The starting design was a 126-residue nanobody (VHH), modelled against an antibiotic biosynthesis monooxygenase from Actinomycetota with all three complementarity-determining regions (CDRs) in contact. All structures and effects described here came from computation, and none was measured. Residues are numbered sequentially along each chain, without an antibody numbering scheme.

Target sequence: MSLVVVAHIRAKEGQEAALEEALSALVLASHDEEGCIAYALHRNVEDPRDFSTVEQWASPEAIGAHFETDHLQAVLARAEELLDGAPDIRTYAAIPVGGEKGAL

Starting design: QVQLQESGGGLVQAGGSLTLSCAVSGLIRNINFLGWFRQAPGKEREFVAAIMTIADKTYYTDSVKGRFTISRDNAKNTVFLQMNSLKPEDTAVYYCAATESLLLPRLGRLGYYDYWGQGTQVTVSS

Computed backbone of the complex, before any changes:
Amino acid sequence: MSLVVVAHIRAKEGQEAALEEALSALVLASHDEEGCIAYALHRNVEDPRDFSTVEQWASPEAIGAHFETDHLQAVLARAEELLDGAPDIRTYAAIPVGGEKGAL
Amino acid sequence: QVQLQESGGGLVQAGGSLTLSCAVSGLIRNINFLGWFRQAPGKEREFVAAIMTIADKTYYTDSVKGRFTISRDNAKNTVFLQMNSLKPEDTAVYYCAATESLLLPRLGRLGYYDYWGQGTQVTVSS
């Protein structure tokens, strides 16, 4: 079954635009991965430093492969420059409720 | 914060097997890699194996590939190192380590691990 990953990523003050640019490139590159079903970037409406991704992956193996990619590792290597703290990354299995409106 | 406690070390004859355990407690949610390092007398501490907590992807130093297996039991917050076909060269103090980092090129670097256990001795006799 597919898995959902939710990541919260916080920009250092003054790095909001640079982080958005880096995360946008990451999203586009991630869409090309075979196991990527969805990968969507969001900004907190009340805090411009706070971003999230909501992702859907075909398998745990697809998630592992994603973390090995050059495009993800390149963003992680810039964490000291761009991020205020480590990303908060959590993995979920769906609880299917409500048909189409309960699905991603 | 995070505390690590190794167990399972001991004396074993060459060709034998041992399983090391590392109990992980505290603020575990932020840990992205759990790993094992070892230090032989007079040598620097060196990387043995690591496991990514998100996807259970495993990584090994070349000298242990095919002989050692790292694994986890998430329900008990325990990481294991199954060591088979042991050689006298495997004699060392084995340390459990944990990091919040996700940077793969740095898995073998001591400075990237935030938390360490106290070590357990493995002695392989010829």

In CDR1, R29 formed a salt bridge with target D88 and lay against R90 on the same strand. In CDR2, M52 and I54 packed against F67 on a target helix, I54 also reached target I89, and A55 met target I63. Binder K57 and Y59 engaged target E68 through a salt bridge and a hydrogen bond, respectively. In CDR3, L102, L103 and L104 covered the helical target residues F67, E68, Q73, L76 and A77. This design was the first baseline, and each trial edited the baseline of the time.

After R29N/K57R/L102F/L104R in trial 1, the binder was predicted to lose affinity relative to the baseline. Binder R29 and K57 had supplied salt bridges, while L102 had rested on target F67 and L76, and L104 on target E68 and Q73. The variant could not be placed with confidence, so its contacts were unknown and no single edit could be blamed.

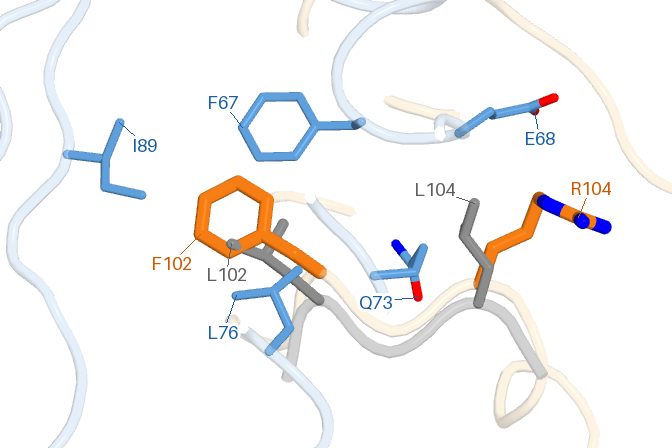
Binder edits L102F and L104R near target F67, E68, Q73 and L76, with old side chains in gray, new ones in orange and target residues in blue. Here and below, any dashes link polar atoms that lie close in one sampled model; some don't hold up in repeat predictions, and the text doesn't count them.

In trial 2, predicted binding after D56G was essentially unchanged. This CDR2 position made no stable contact with the target as either aspartate or glycine, which probably explained why the charge was dispensable. The edit was not retained.

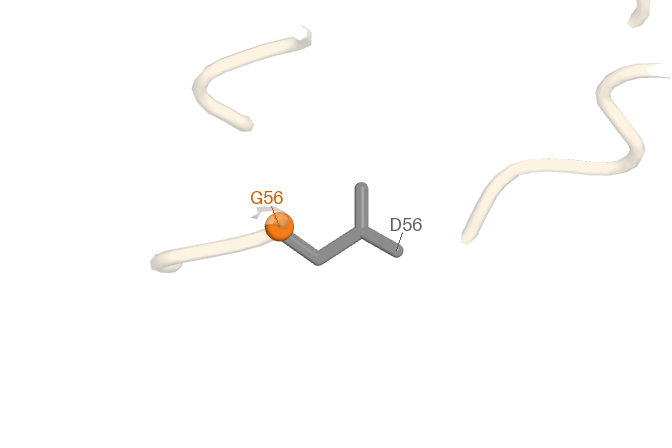
Binder edit D56G, with no target residue near enough to be drawn.

Judged against the baseline, K57Q/L102I in trial 3 greatly diminished predicted binding. Neutral glutamine could not preserve the salt bridge from binder K57 to target E68, and isoleucine, which branches closer to the backbone than leucine, may have fitted poorly against target F67 and L76. No reliable binding geometry emerged to distinguish these possibilities.

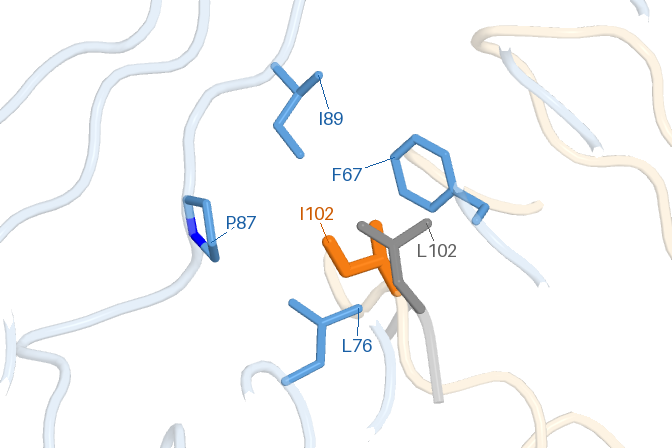
Binder edit L102I beside target F67, L76, P87 and I89.

Modelling R29G/M52L/S101D/D114A in trial 4 suggested about the same binding, and the baseline stood. Glycine at binder position 29 gave up the contacts with target D88 and R90, whereas L52 stayed against target F67 and binder I54 gained a backbone hydrogen bond to target T91. CDR3 positions 101 and 114 had no lasting contacts before or after. Losses and gains may have cancelled, or each may have been small.

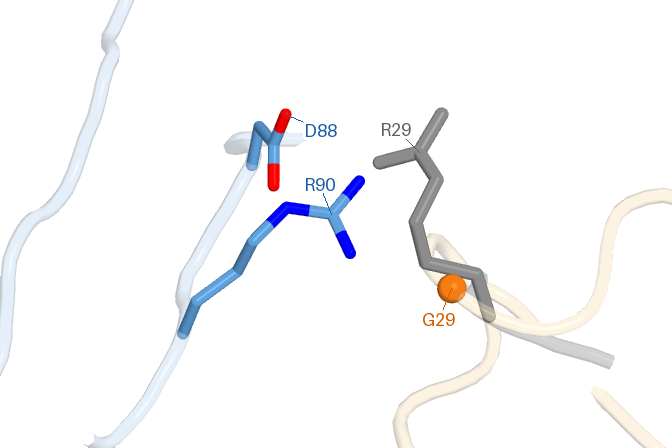
Binder edit R29G beside target D88 and R90.

After N30T/N32Q/T53R/D114A in trial 5, the binder showed a predicted gain in affinity. None of the replaced residues had engaged the target steadily. Now Q32 in CDR1 hydrogen-bonded to the backbone of target P87, and R53 in CDR2 to that of target I89, while T30 and A114 made no stable contact. The longer polar side chains plausibly reached backbone groups that the shorter ones could not, although neither edit was tested alone. All four edits entered the baseline.

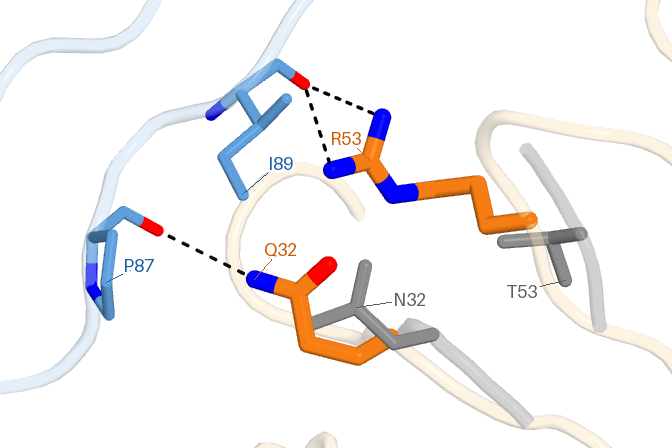
Binder edits T53R and N32Q beside target P87 and I89.

In trial 6, predicted binding after L102W/L104K was sharply reduced. Both CDR3 leucines had lain against the target helices and made backbone hydrogen bonds to target Q73. The variant had no dependable pose, but a bulky indole and a charged lysine may have been poor substitutes for compact nonpolar side chains on this surface.

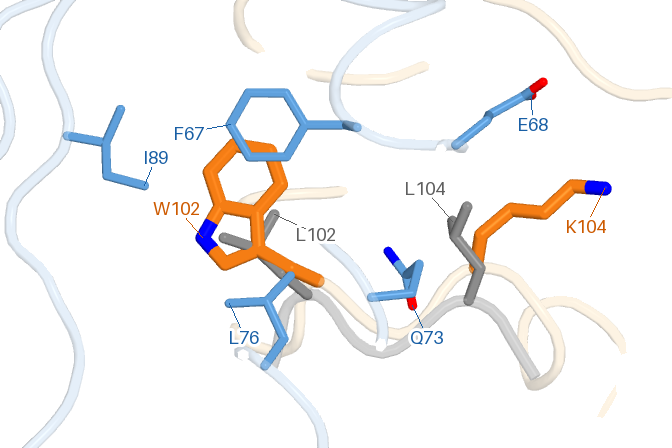
Binder edits L102W and L104K near target F67, E68, Q73 and L76.

Compared with the baseline, I54V/Y112I in trial 7 conferred improved binding in the model, and both edits were kept. V54 preserved the packing against target F67 and I89 and added a backbone hydrogen bond to target T91. Position 112 in CDR3 had no steady contact in either form, though binder E100 now touched target A86. The smaller valine may have let CDR2 settle closer to the target strand, but its contribution was not separated from that of Y112I.

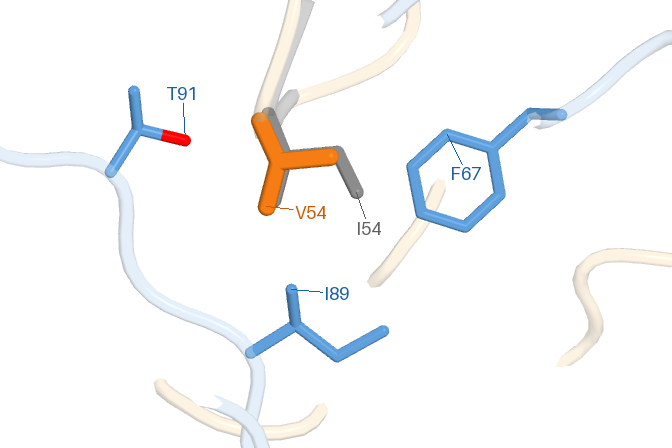
Binder edit I54V among target F67, I89 and T91.

Evaluation of M52L alone in trial 8 predicted better binding, and the edit was carried forward. Both residues packed against target F67, so the contacts did not explain the gain. Leucine is less flexible than methionine and may have fitted the aromatic ring at a lower entropic cost. In trial 4, the accompanying edits or the earlier background could have hidden this benefit.

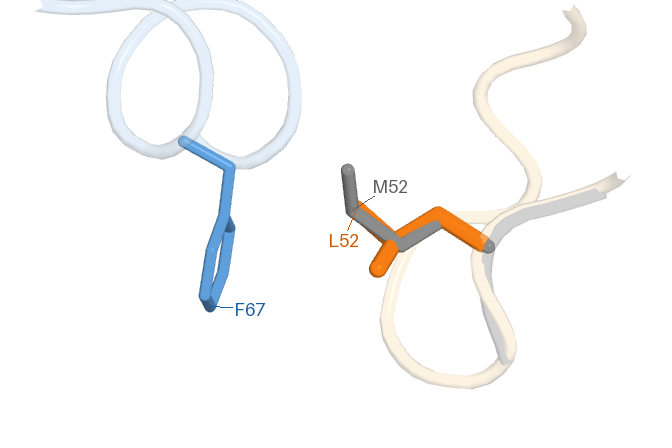
Binder edit M52L beside target F67.

After V54R/L104V in trial 9, the binder was expected to suffer a large loss in affinity, and its placement became uncertain. Binder V54 had occupied a nonpolar site at target F67 and I89, where a long, charged arginine would probably be hard to accommodate. Shortening binder L104 may also have weakened its packing against target E68 and Q73.

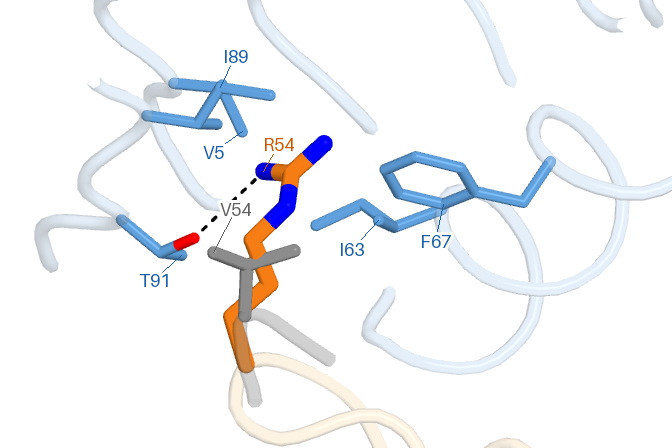
Binder edit V54R among target V5, I63, F67, I89 and T91.

In trial 10, computed binding after R29P was improved, and proline joined the baseline. Binder R29 had paired with target D88 but had also held a positive charge close to target R90. P29 packed against both residues without carrying a charge. Relief of repulsion, together with packing and perhaps a stiffer CDR1, apparently outweighed the lost salt bridge. The glycine of trial 4 had also removed the charge but offered no such packing.

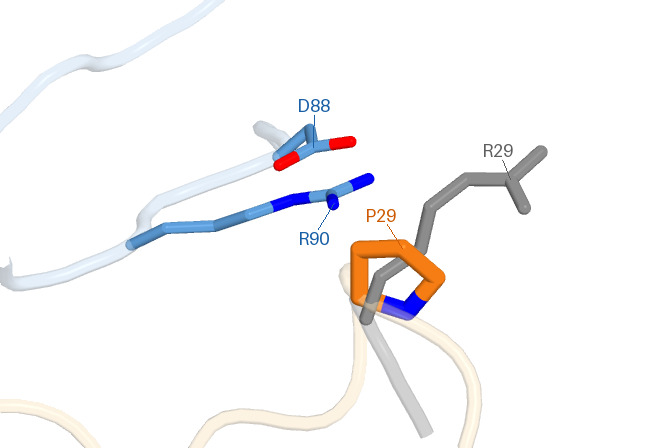
Binder edit R29P beside target D88 and R90.

Judged against the baseline, T30S/L102I in trial 11 gave much weaker predicted binding. Binder T30 had by now come to rest on target A86, whereas serine only grazed target P87 and D88. I102 still met target F67 and L76 but lacked the backbone hydrogen bond to Q73. Elsewhere, binder P29 lost target D88, and V54 exchanged its contact with target I89 and its hydrogen bond to T91 for packing against I63 and T91. This pattern suggested a shift of the whole interface. L102I was common to this loss and that of trial 3, which implicated it without isolating it.

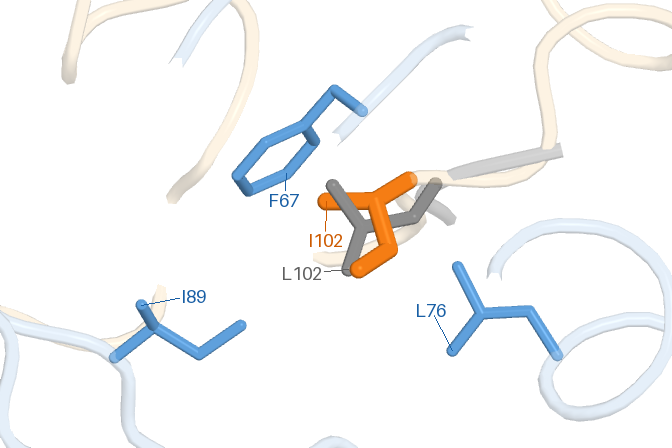
Binder edit L102I beside target F67, L76 and I89.

Modelling T30Y in trial 12 suggested unchanged binding, so threonine stayed. The tyrosine lay against both A86 and P87 in the target loop, but binder E100 lost its own contact with A86. The larger ring appeared to trade one interaction for another.

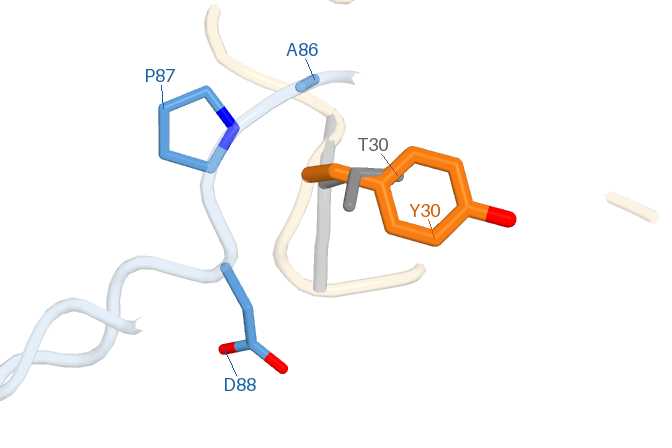
Binder edit T30Y beside target A86, P87 and D88.

After Y59D in trial 13, the binder showed a predicted loss in affinity. The CDR2 tyrosine had both packed against target E68 and hydrogen-bonded to it, while aspartate made no stable contact. It was probably too short, and its negative charge was ill suited to a glutamate partner. Added packing of binder K57 against E68 did not compensate.

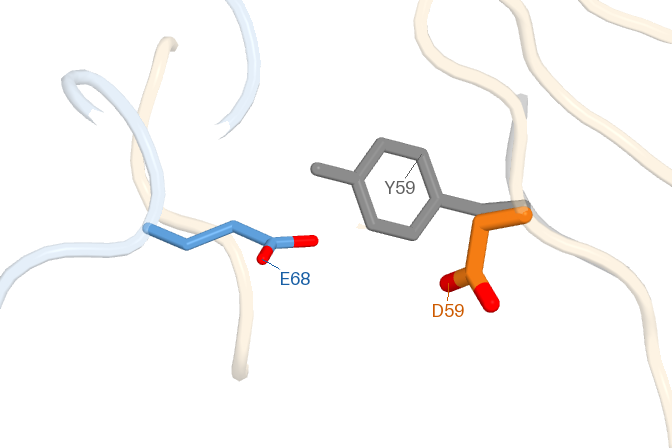
Binder edit Y59D beside target E68.

In trial 14, predicted binding after V54L/A55P/L102W/L104V was greatly reduced. The edits altered the CDR2 residues facing target I63, F67 and I89 together with the CDR3 residues facing target F67, E68, Q73 and L76. No trustworthy complex was obtained. Reshaping so much of the nonpolar contact surface may have spoiled the fit, but the individual effects were unresolved.

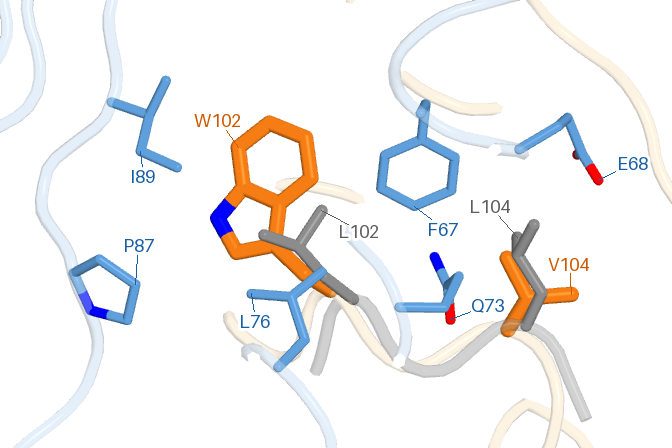
Binder edits L102W and L104V near target F67, E68, Q73 and L76.

Relative to the baseline, T30M/V54L in trial 15 diminished computed binding. M30 kept the contact with target A86 and added D88, and L54 kept target F67 and I89 and added R90. However, the backbone hydrogen bond from binder position 54 to target T91 disappeared. The extra packing may have been worth less than that bond, although an effect of T30M could not be excluded.

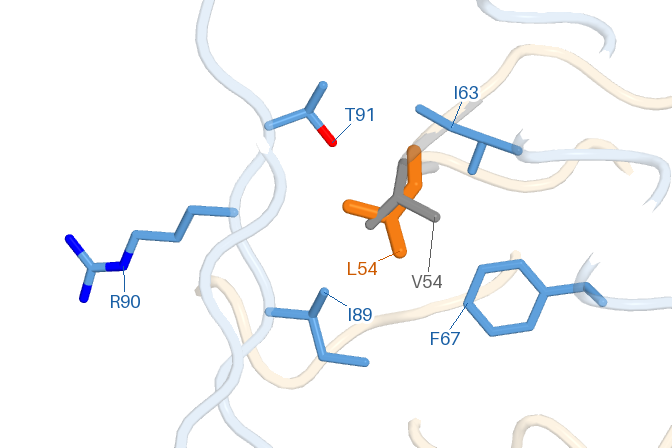
Binder edit V54L among target I63, F67, I89, R90 and T91.

Evaluation of E100W in trial 16 predicted far poorer binding, and the edit was dropped. Glutamate and tryptophan at this CDR3 position both touched target A86, so the contacts left the loss unexplained. One possibility was that the large ring disturbed the loop carrying binder L102 to L104.

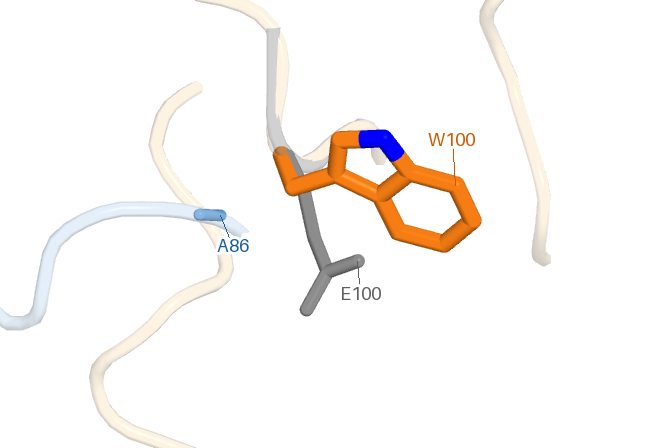
Binder edit E100W beside target A86.

The best design overall was the baseline established in trial 10, which carried R29P/N30T/N32Q/M52L/T53R/I54V/Y112I/D114A. It was predicted to bind far better than the starting design, and its interface was modelled with confidence.

Final design: QVQLQESGGGLVQAGGSLTLSCAVSGLIPTIQFLGWFRQAPGKEREFVAAILRVADKTYYTDSVKGRFTISRDNAKNTVFLQMNSLKPEDTAVYYCAATESLLLPRLGRLGIYAYWGQGTQVTVSS

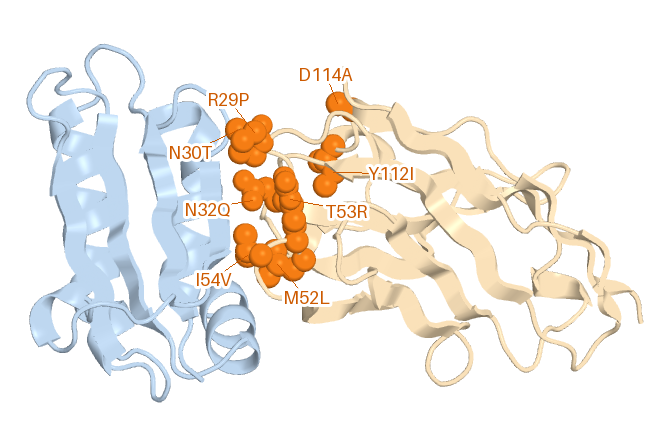
The final complex, with the target in pale blue, the binder in pale orange and side chains that differ from the starting design as orange spheres.

Taken together, the predictions favored a binder that covered target F67, L76 and I89 with aliphatic side chains of closely matched shape. In CDR2, this meant leucine at 52 and valine at 54, with the backbone hydrogen bond to target T91 intact and A55 against target I63. In CDR3, it meant keeping the leucines at 102 to 104 and the backbone hydrogen bonds to target Q73. Every variant that changed L102 or L104 fared worse, though always with several edits present, and L103 was never varied.

Around this core, the predictions favored Y59 and K57 as partners for target E68, and an uncharged proline at binder position 29 against target D88 and R90. Binder position 30 accepted threonine or tyrosine beside target A86. The long polar residues Q32 and R53 arrived within a beneficial group of edits, and of the two only Q32 retained its hydrogen bond, to the backbone of target P87, in the final model. The predictions argued directly against aspartate at binder position 59 and tryptophan at 100 and, less certainly, against larger or charged residues at 54 and the replacement of leucine at 102 or 104.